# Side-chain replacements in an antibody Fv against a Haladaptatus DUF7344 protein

A helical histidine, lying against a leucine and a tyrosine of the antibody light chain, marks this site on the DUF7344 domain-containing protein from Haladaptatus. Charged and polar residues surround it. All structures and binding effects described here are computed, and none is measured.

Target sequence: MTSENNPFDTDASDPTDAQLKRVFTALKDPLRRETLRELSDREKDTISVDALCRTFGENPQVLEGTEYEGWEVESLRTELIHTHLPYLEDRKVLEYDTRSEMVRYRSHSIVEAALESLDDEQH

Starting Fv: VH: DVQLQESGPSLVKPSQTLSLTCSVTGDSITNNYWSWIRKFPGNRLEYMGYVENNGYAYYNPSLKSRISITRDTSKNQYYLDLNSVTTEDTATYYCANLRLSYWGQGTLVTVSA VL: DIVLTQSPATLSVTPGNSVSLSCRASQSVDEFLHWYQQKSHESPRLLIKYLDMLASGIPSRFRGRGRGTRFRLSINSVETEDFGMYFCQQSRSLNYTFGGGTKLEIK

Co-folded model of the target and the binder:
Amino acid sequence: MTSENNPFDTDASDPTDAQLKRVFTALKDPLRRETLRELSDREKDTISVDALCRTFGENPQVLEGTEYEGWEVESLRTELIHTHLPYLEDRKVLEYDTRSEMVRYRSHSIVEAALESLDDEQH
Amino acid sequence: DVQLQESGPSLVKPSQTLSLTCSVTGDSITNNYWSWIRKFPGNRLEYMGYVENNGYAYYNPSLKSRISITRDTSKNQYYLDLNSVTTEDTATYYCANLRLSYWGQGTLVTVSA
Amino acid sequence: DIVLTQSPATLSVTPGNSVSLSCRASQSVDEFLHWYQQKSHESPRLLIKYLDMLASGIPSRFRGRGRGTRFRLSINSVETEDFGMYFCQQSRSLNYTFGGGTKLEIK
Repeated sequence: MTSENNPFDTDASDPTDAQLKRVFTALKDPLRRETLRELSDREKDTISVDALCRTFGENPQVLEGTEYEGWEVESLRTELIHTHLPYLEDRKVLEYDTRSEMVRYRSHSIVEAALESLDDEQH
Repeated sequence: DVQLQESGPSLVKPSQTLSLTCSVTGDSITNNYWSWIRKFPGNRLEYMGYVENNGYAYYNPSLKSRISITRDTSKNQYYLDLNSVTTEDTATYYCANLRLSYWGQGTLVTVSA
Repeated sequence: DIVLTQSPATLSVTPGNSVSLSCRASQSVDEFLHWYQQKSHESPRLLIKYLDMLASGIPSRFRGRGRGTRFRLSINSVETEDFGMYFCQQSRSLNYTFGGGTKLEIK
């Protein structure tokens, strides 16, 4: 069984209020949200940090209106490396292999449902 | 278990370059990004910077261009060079991973004429 | 730089009693606040990561709480091995910064 400190337990069928709060807290930051959106496509279960950052550089509109609007790709990379990827890995949302600089998403139904919910709230 | 050990001179003269080595055992340095931190007399801790696997490094702006952090994967070591030291650089120097969850034992470096 | 201010500077306690240490940030650090213990002649040891997650091997008498700019480390029923320095550290922004420390000493 997963540990009681894993807010993103993929085996949970009925999330508690505390699990939902932890999921939405993790998705509070727009760079974390857009990272997880990019990863949630099953064809893209793994991606290098550099390729992920190039995706943001090629599609800057996904970060428009956020605190990251207009950031250089190298700055987004640094932010991911020192803050967001370690945070998401410690919460077991993804695996971050610094040797290969690859990110592997762990599919989580509660995270994906939350992302869809945030999309529906776009007005 | 991952172990970190700092080594280098304990005494450095003003205006010289302070050079330290961090030796890593129990894991490859390619599996982490690696930091230097120092602790001044009076218990003030200062983050100095980190180095990535590709050689890119982040440096504390207060250290400006005086600092260099490099690595040698064949020796499983990474290094701190701090140029143009003054007595204000007297501190205990620690190596650690980026997440600051593994620390070396620390090495005291005194800068004195 | 984000300034972390710890209080009190020194806290005297009789073993068996409980204490709470304070850390305040000059701006929000979200969840990116961590706590370290450093005993005399030892390196810092990670106690709490991301506000309230116990690091591996840390006893449950340690507890972190807070949000945004105000944070506390609690030690329930202090044991003799708990005496030493305690530091908060933020990882929300580079350059990472540390608080000035609280010395926990025997009363």

Binder residues carry HC (heavy chain) or LC (light chain) and are numbered sequentially along each chain. Each design is made from, and compared with, the best so far, called the reference.

## 1. HC E52L/N53G/Y56F and LC Y50R

Initially, HC E52 forms a salt bridge with target R77, HC N53 hydrogen-bonds to the target T98 backbone, HC Y56 grazes target T78, and LC Y50 rests against target Y87 and D90. With these replacements, the binder should bind far less avidly than the reference. No reliable complex emerges, so the loss of several interactions together is only a plausible cause.

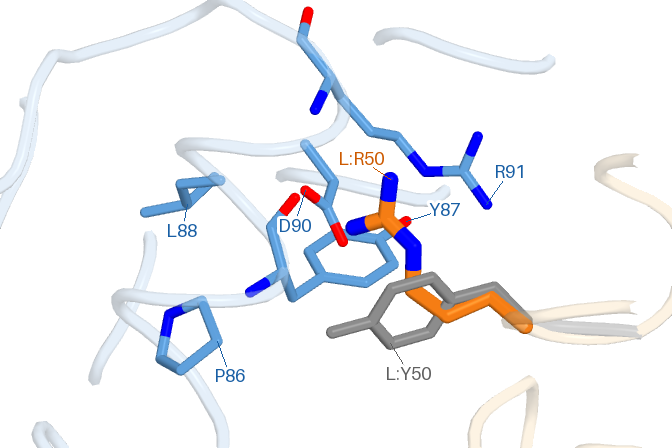
LC Y50R, overlaid on the reference pose, near target Y87, D90 and R91, with the old side chain gray, the new orange and target residues blue. These views use one predicted model apiece and draw its polar contacts as dashes; the discussion ignores those that don't recur across predictions.

## 2. HC G55E and LC F32I/A55V/Y96R

LC F32 lies against target T83 and Y87, and LC Y96 contacts target H82 and bonds to its backbone. Neither position 55 has a steady partner. The predicted result is a loss. LC I32 keeps only target T83, while LC R96 adds a hydrogen bond to target H82. Confining a charge beside the histidine may be costly, though that replacement is not isolated.

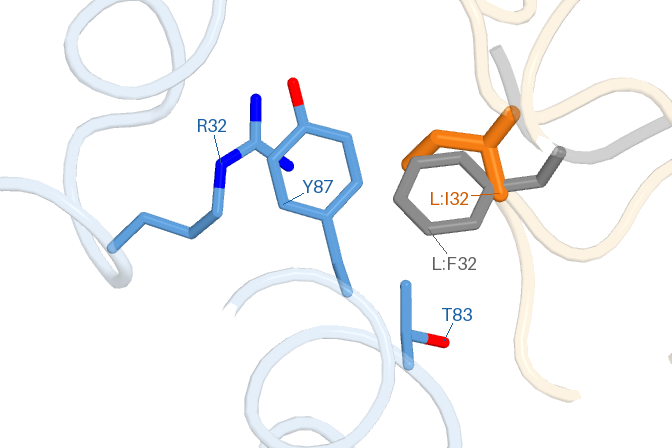
LC F32I with target R32, T83 and Y87.

## 3. LC S91K

LC S91 hydrogen-bonds through its backbone to target T83. Carrying lysine here, the design is expected to be a weaker binder than the reference. The bond persists and LC R92 gains a salt bridge to target D29, so the contacts do not explain the decline. The longer side chain may simply fit poorly.

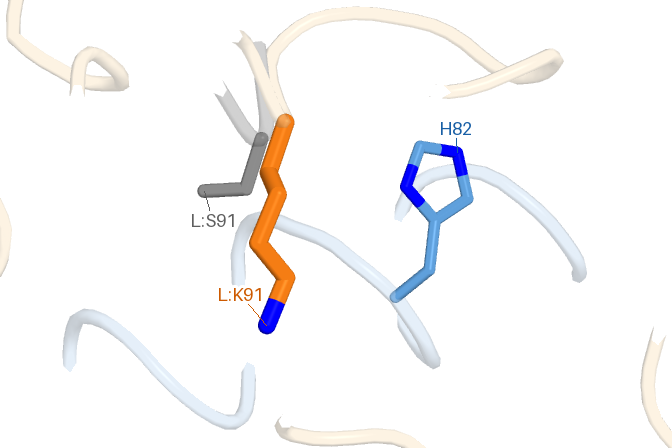
LC S91K beside target H82.

## 4. LC E31Q

LC E31 rests on target T25. In the prediction, its replacement by a neutral amide leaves binding about as it is. LC Q31 also reaches target Y87, and LC D30 pairs with target R32. The charge at LC 31 appears dispensable in this setting, and the starting Fv remains the reference.

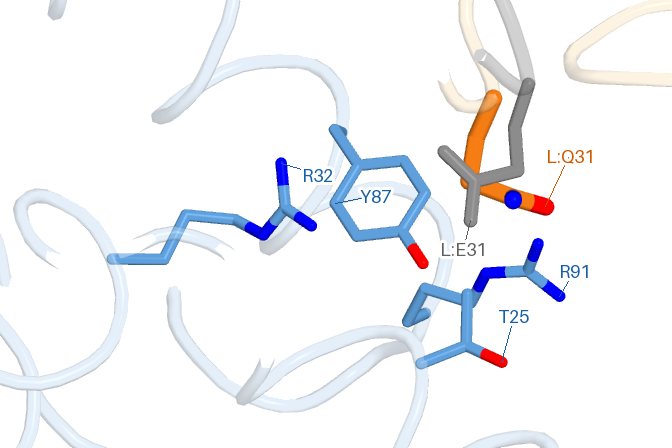
LC E31Q among target T25, R32, Y87 and R91.

## 5. HC N32D/Y33Q/E52M/R99I

The HC N32 backbone bonds to target T98. HC Y33 covers target I81 and T98 and bonds to target Y96 and E101. HC E52 pairs with target R77, while HC R99 lies on target P86 and pairs with target E89 and D90. Predicted affinity decreases sharply, and the binder cannot be placed with confidence. Removing a ring and two charged partners together probably costs too much.

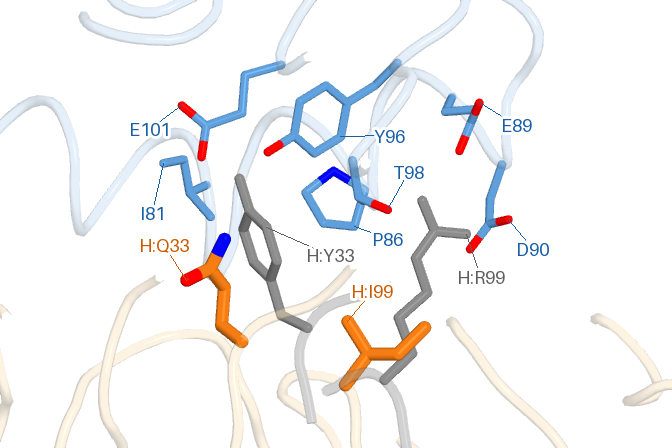
HC Y33Q/R99I with target I81, P86, E89, D90 and T98.

## 6. HC N31T and LC D30E/S91F/S93T

The backbones of HC N31 and LC S91 bond to target T98 and T83, respectively. LC D30 brushes target K28, and LC S93 brushes target H82. This design should bind less avidly than the reference. Both bonds survive and others form, but LC E30 approaches the like charge of target D29. Together with design 3, the result suggests that bulk at LC 91 is unwelcome.

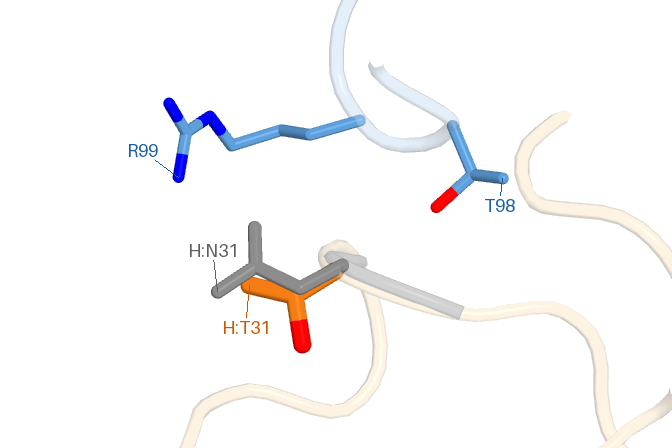
HC N31T beside target T98 and R99.

## 7. HC T30E/N53Y/R99A and LC L94N

HC T30 and HC N53 bond to the target backbone at R99 and T98, respectively. HC R99 pairs with target E89 and D90, and LC L94 touches target H82. The computed verdict is a large loss, with no dependable pose. Alanine cannot pair with the acids and asparagine offers less nonpolar surface, either of which may contribute.

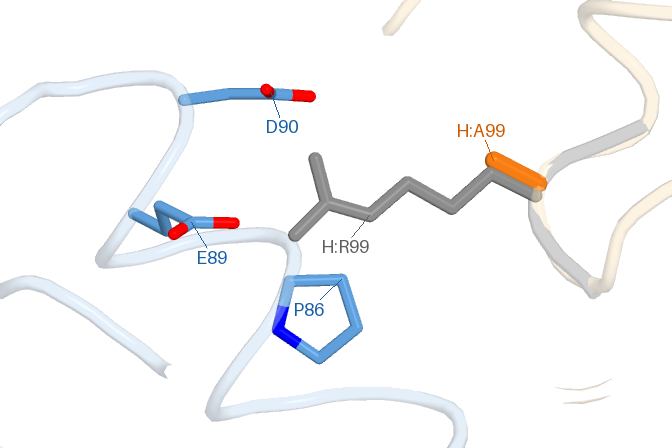
HC R99A, overlaid on the reference pose, with target P86, E89 and D90.

## 8. HC Y33W and LC D30N/L94Y/Y96F

HC Y33 bonds to target Y96 and E101, LC D30 skims target K28, and LC L94 and LC Y96 both meet target H82. Carrying these replacements, the Fv is predicted to be a much weaker binder. Its placement is too uncertain to interpret, although larger rings at HC 33 and LC 94 could crowd the interface.

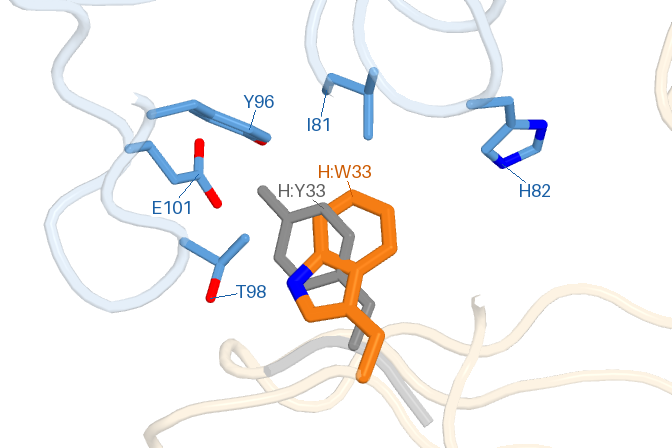
HC Y33W among target I81, H82, Y96, T98 and E101.

## 9. HC Y33W/Y56R and LC L51A/M53I

HC Y33 supplies both packing and hydrogen bonds. HC Y56 only grazes target T78, LC M53 grazes target D90 and R91, and LC L51 has no steady contact. As modelled, these replacements weaken binding. HC R56 pairs with target E74 but nears target R77, while HC W33 retains only target I81. Loss of the bonds made by the HC Y33 hydroxyl is a likely cause.

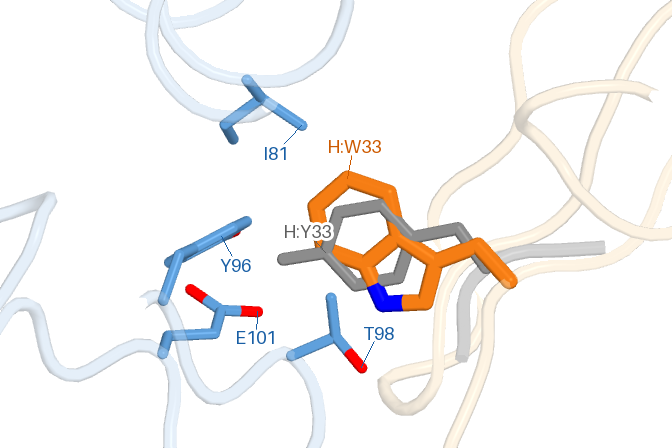
HC Y33W with target I81, Y96, T98 and E101.

## 10. LC F32I

LC F32, which contacts target T83 and Y87, is now replaced alone. Predicted affinity increases, and this design becomes the reference. LC I32 sits against target Y87, and LC R92 gains a salt bridge to target D29. The smaller, branched side chain may let the neighbouring loops settle better. The loss in design 2 therefore probably involves its other replacements.

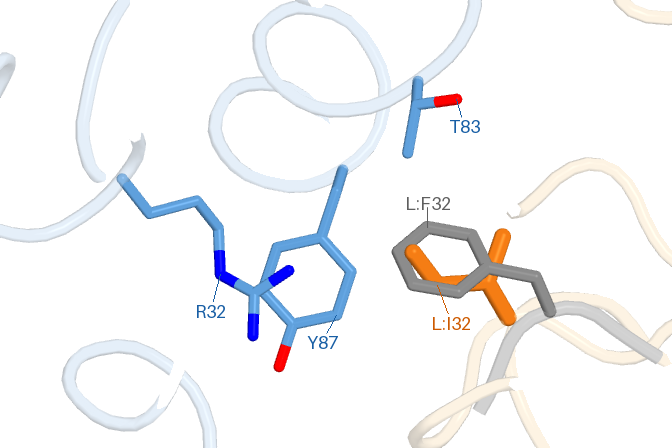
LC F32I near target R32, T83 and Y87.

## 11. HC T30D

In the new reference, HC T30 scarcely reaches target T98 and R99. With aspartate, the binder should bind more avidly, and the replacement is kept. HC D30 makes backbone hydrogen bonds to both residues, lies against target R99 and forms a salt bridge with it. This charge pairing apparently outweighs the lost links from HC Y33 to target E101 and from HC R99 to target D90.

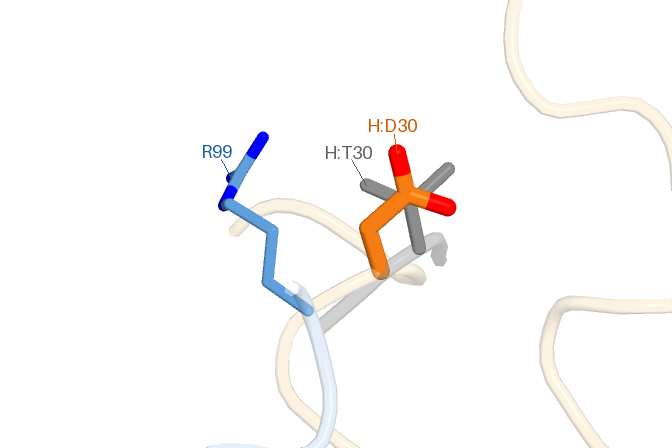
HC T30D beside target R99.

## 12. HC N31M/E52G/N53Q and LC L94V

HC N31 and HC N53 hydrogen-bond to the target T98–R99 loop, HC E52 pairs with target R77, and LC L94 contacts target H82. The prediction is a heavy loss, without a trustworthy structure. Every design that alters HC E52, HC N53 or LC L94 fares this way, which suggests that they matter without separating their roles.

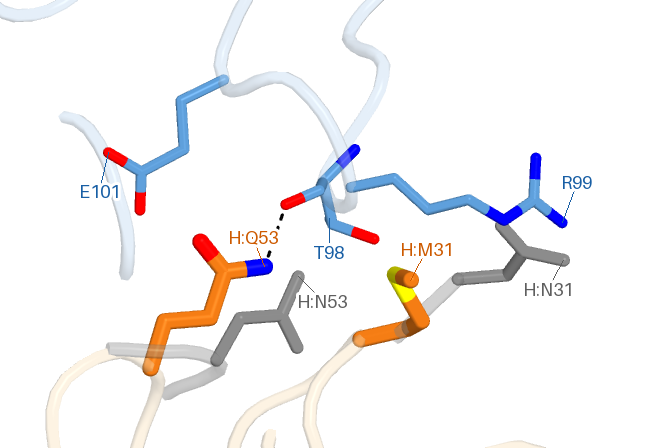
HC N31M/N53Q with target T98, R99 and E101.

## 13. HC D30G and LC I32F/S93N/N95S

HC D30 holds target T98 and R99, and LC I32 meets target Y87. LC S93 brushes target H82, while LC N95 has no regular partner. So changed, the Fv is expected to be a weaker binder than the reference. HC G30 hardly touches the loop, and HC Y33 exchanges target Y96 for target E101. Removing both earlier gains is the simplest explanation.

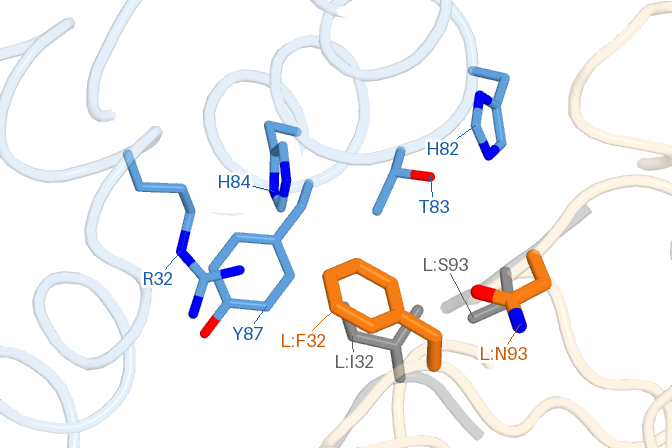
LC I32F/S93N near target R32, H82, T83 and Y87.

## 14. HC N54D/R99K and LC D30E/Y96F

HC N54 grazes target R77 and E101, and HC R99 engages target P86 and E89. LC D30 sits near target D29, while LC Y96 rests on target H82 and bonds to its backbone. In the model, these replacements strengthen binding, and all are carried forward.

HC K99 pairs with both target E89 and D90, and LC E31 gains target R32 and Y87. LC F96 still covers the histidine without the hydrogen bond. The added pairings may offset the like charges facing HC D54 (target E101) and LC E30 (target D29), but no single replacement can be credited.

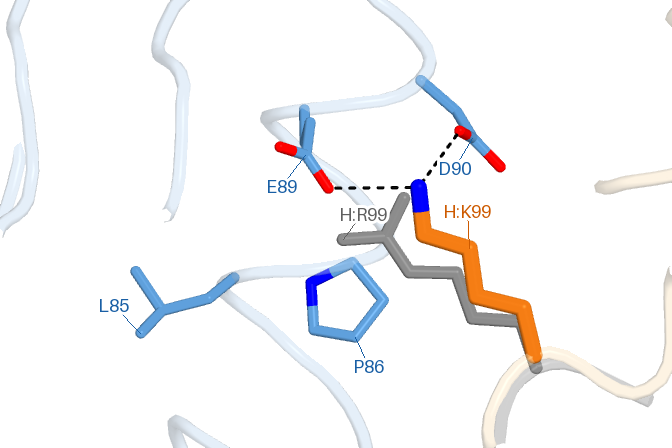
HC R99K with target L85, P86, E89 and D90.

## 15. HC G55E/Y56R and LC L51A/N95P

HC Y56 lightly touches target T78, and the other residues have no steady contact. Computed affinity increases, making this design the reference. HC R56 forms salt bridges with target D50 and E74 and lies along target R77 despite their like charge. Elsewhere, HC L98 reaches target I81 and HC S28 bonds to target R99. The arginine is a plausible contributor, perhaps masked by HC Y33W in design 9, though its companions may act through loop shape.

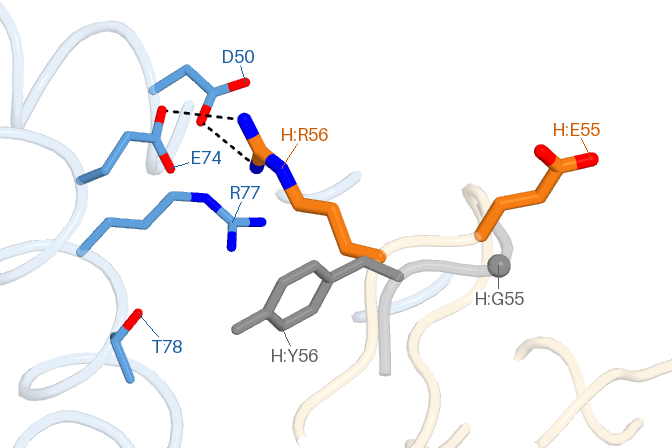
HC G55E/Y56R with target D50, E74, R77 and T78.

## 16. LC Y50W

LC Y50 now lies against target Y87, D90 and R91 and bonds to the target Y87 backbone. With tryptophan, the binder should bind about as avidly as the reference, which is retained. LC W50 covers target P86, Y87 and R91 and bonds to target D90. Nearby contacts are both made and broken, and these changes seem to cancel.

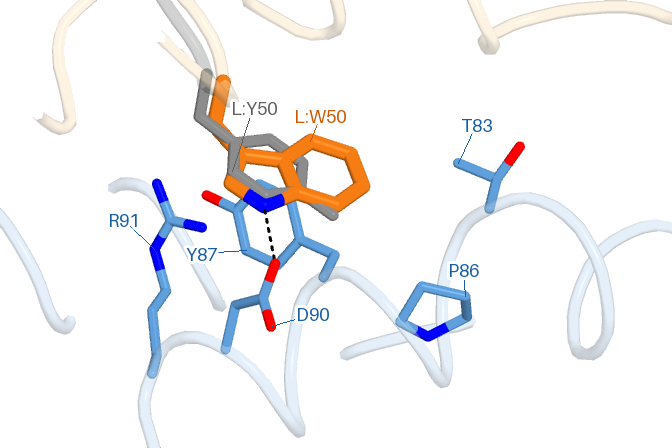
LC Y50W among target P86, Y87, D90 and R91.

## What the target asks of a binder

Design 15 is the best overall and is predicted to bind far better than the starting Fv. It carries HC T30D/N54D/G55E/Y56R/R99K and LC D30E/F32I/L51A/N95P/Y96F.

Final Fv: VH: DVQLQESGPSLVKPSQTLSLTCSVTGDSIDNNYWSWIRKFPGNRLEYMGYVENDERAYYNPSLKSRISITRDTSKNQYYLDLNSVTTEDTATYYCANLKLSYWGQGTLVTVSA VL: DIVLTQSPATLSVTPGNSVSLSCRASQSVEEILHWYQQKSHESPRLLIKYADMLASGIPSRFRGRGRGTRFRLSINSVETEDFGMYFCQQSRSLPFTFGGGTKLEIK

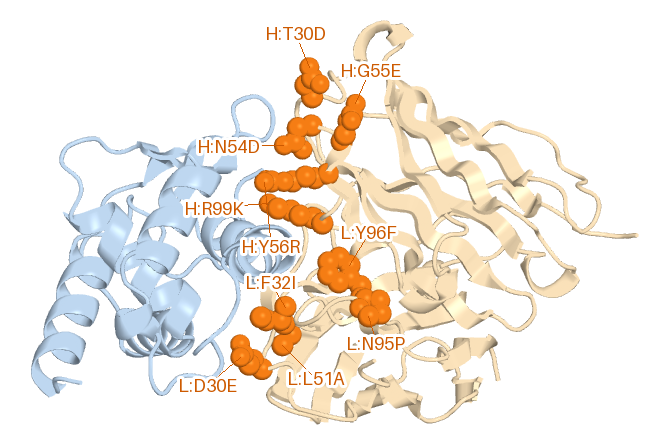
The final complex, with the target pale blue, the binder pale orange and side chains that differ from the start as orange spheres.

The predictions most directly favor aspartate at HC 30, opposite target R99, and isoleucine at LC 32, against target Y87, since each helps as a single replacement. Combined replacements support positive side chains facing the acidic patches: lysine at HC 99 for target E89 and D90, and arginine at HC 56 for target D50 and E74.

The favored designs also keep HC Y33 against target I81 and Y96, HC E52 paired with target R77, HC N53 bonded to target T98, and LC R92 among the target acids. Target H82 is met by LC L94 and an aromatic ring at LC 96, while LC 50 accepts tyrosine or tryptophan.

The predictions disfavor large side chains at LC 91. Less certainly, because the changes come in groups, they argue against tryptophan at HC 33, uncharged residues at HC 52 or HC 99, and replacing HC N53 or LC L94.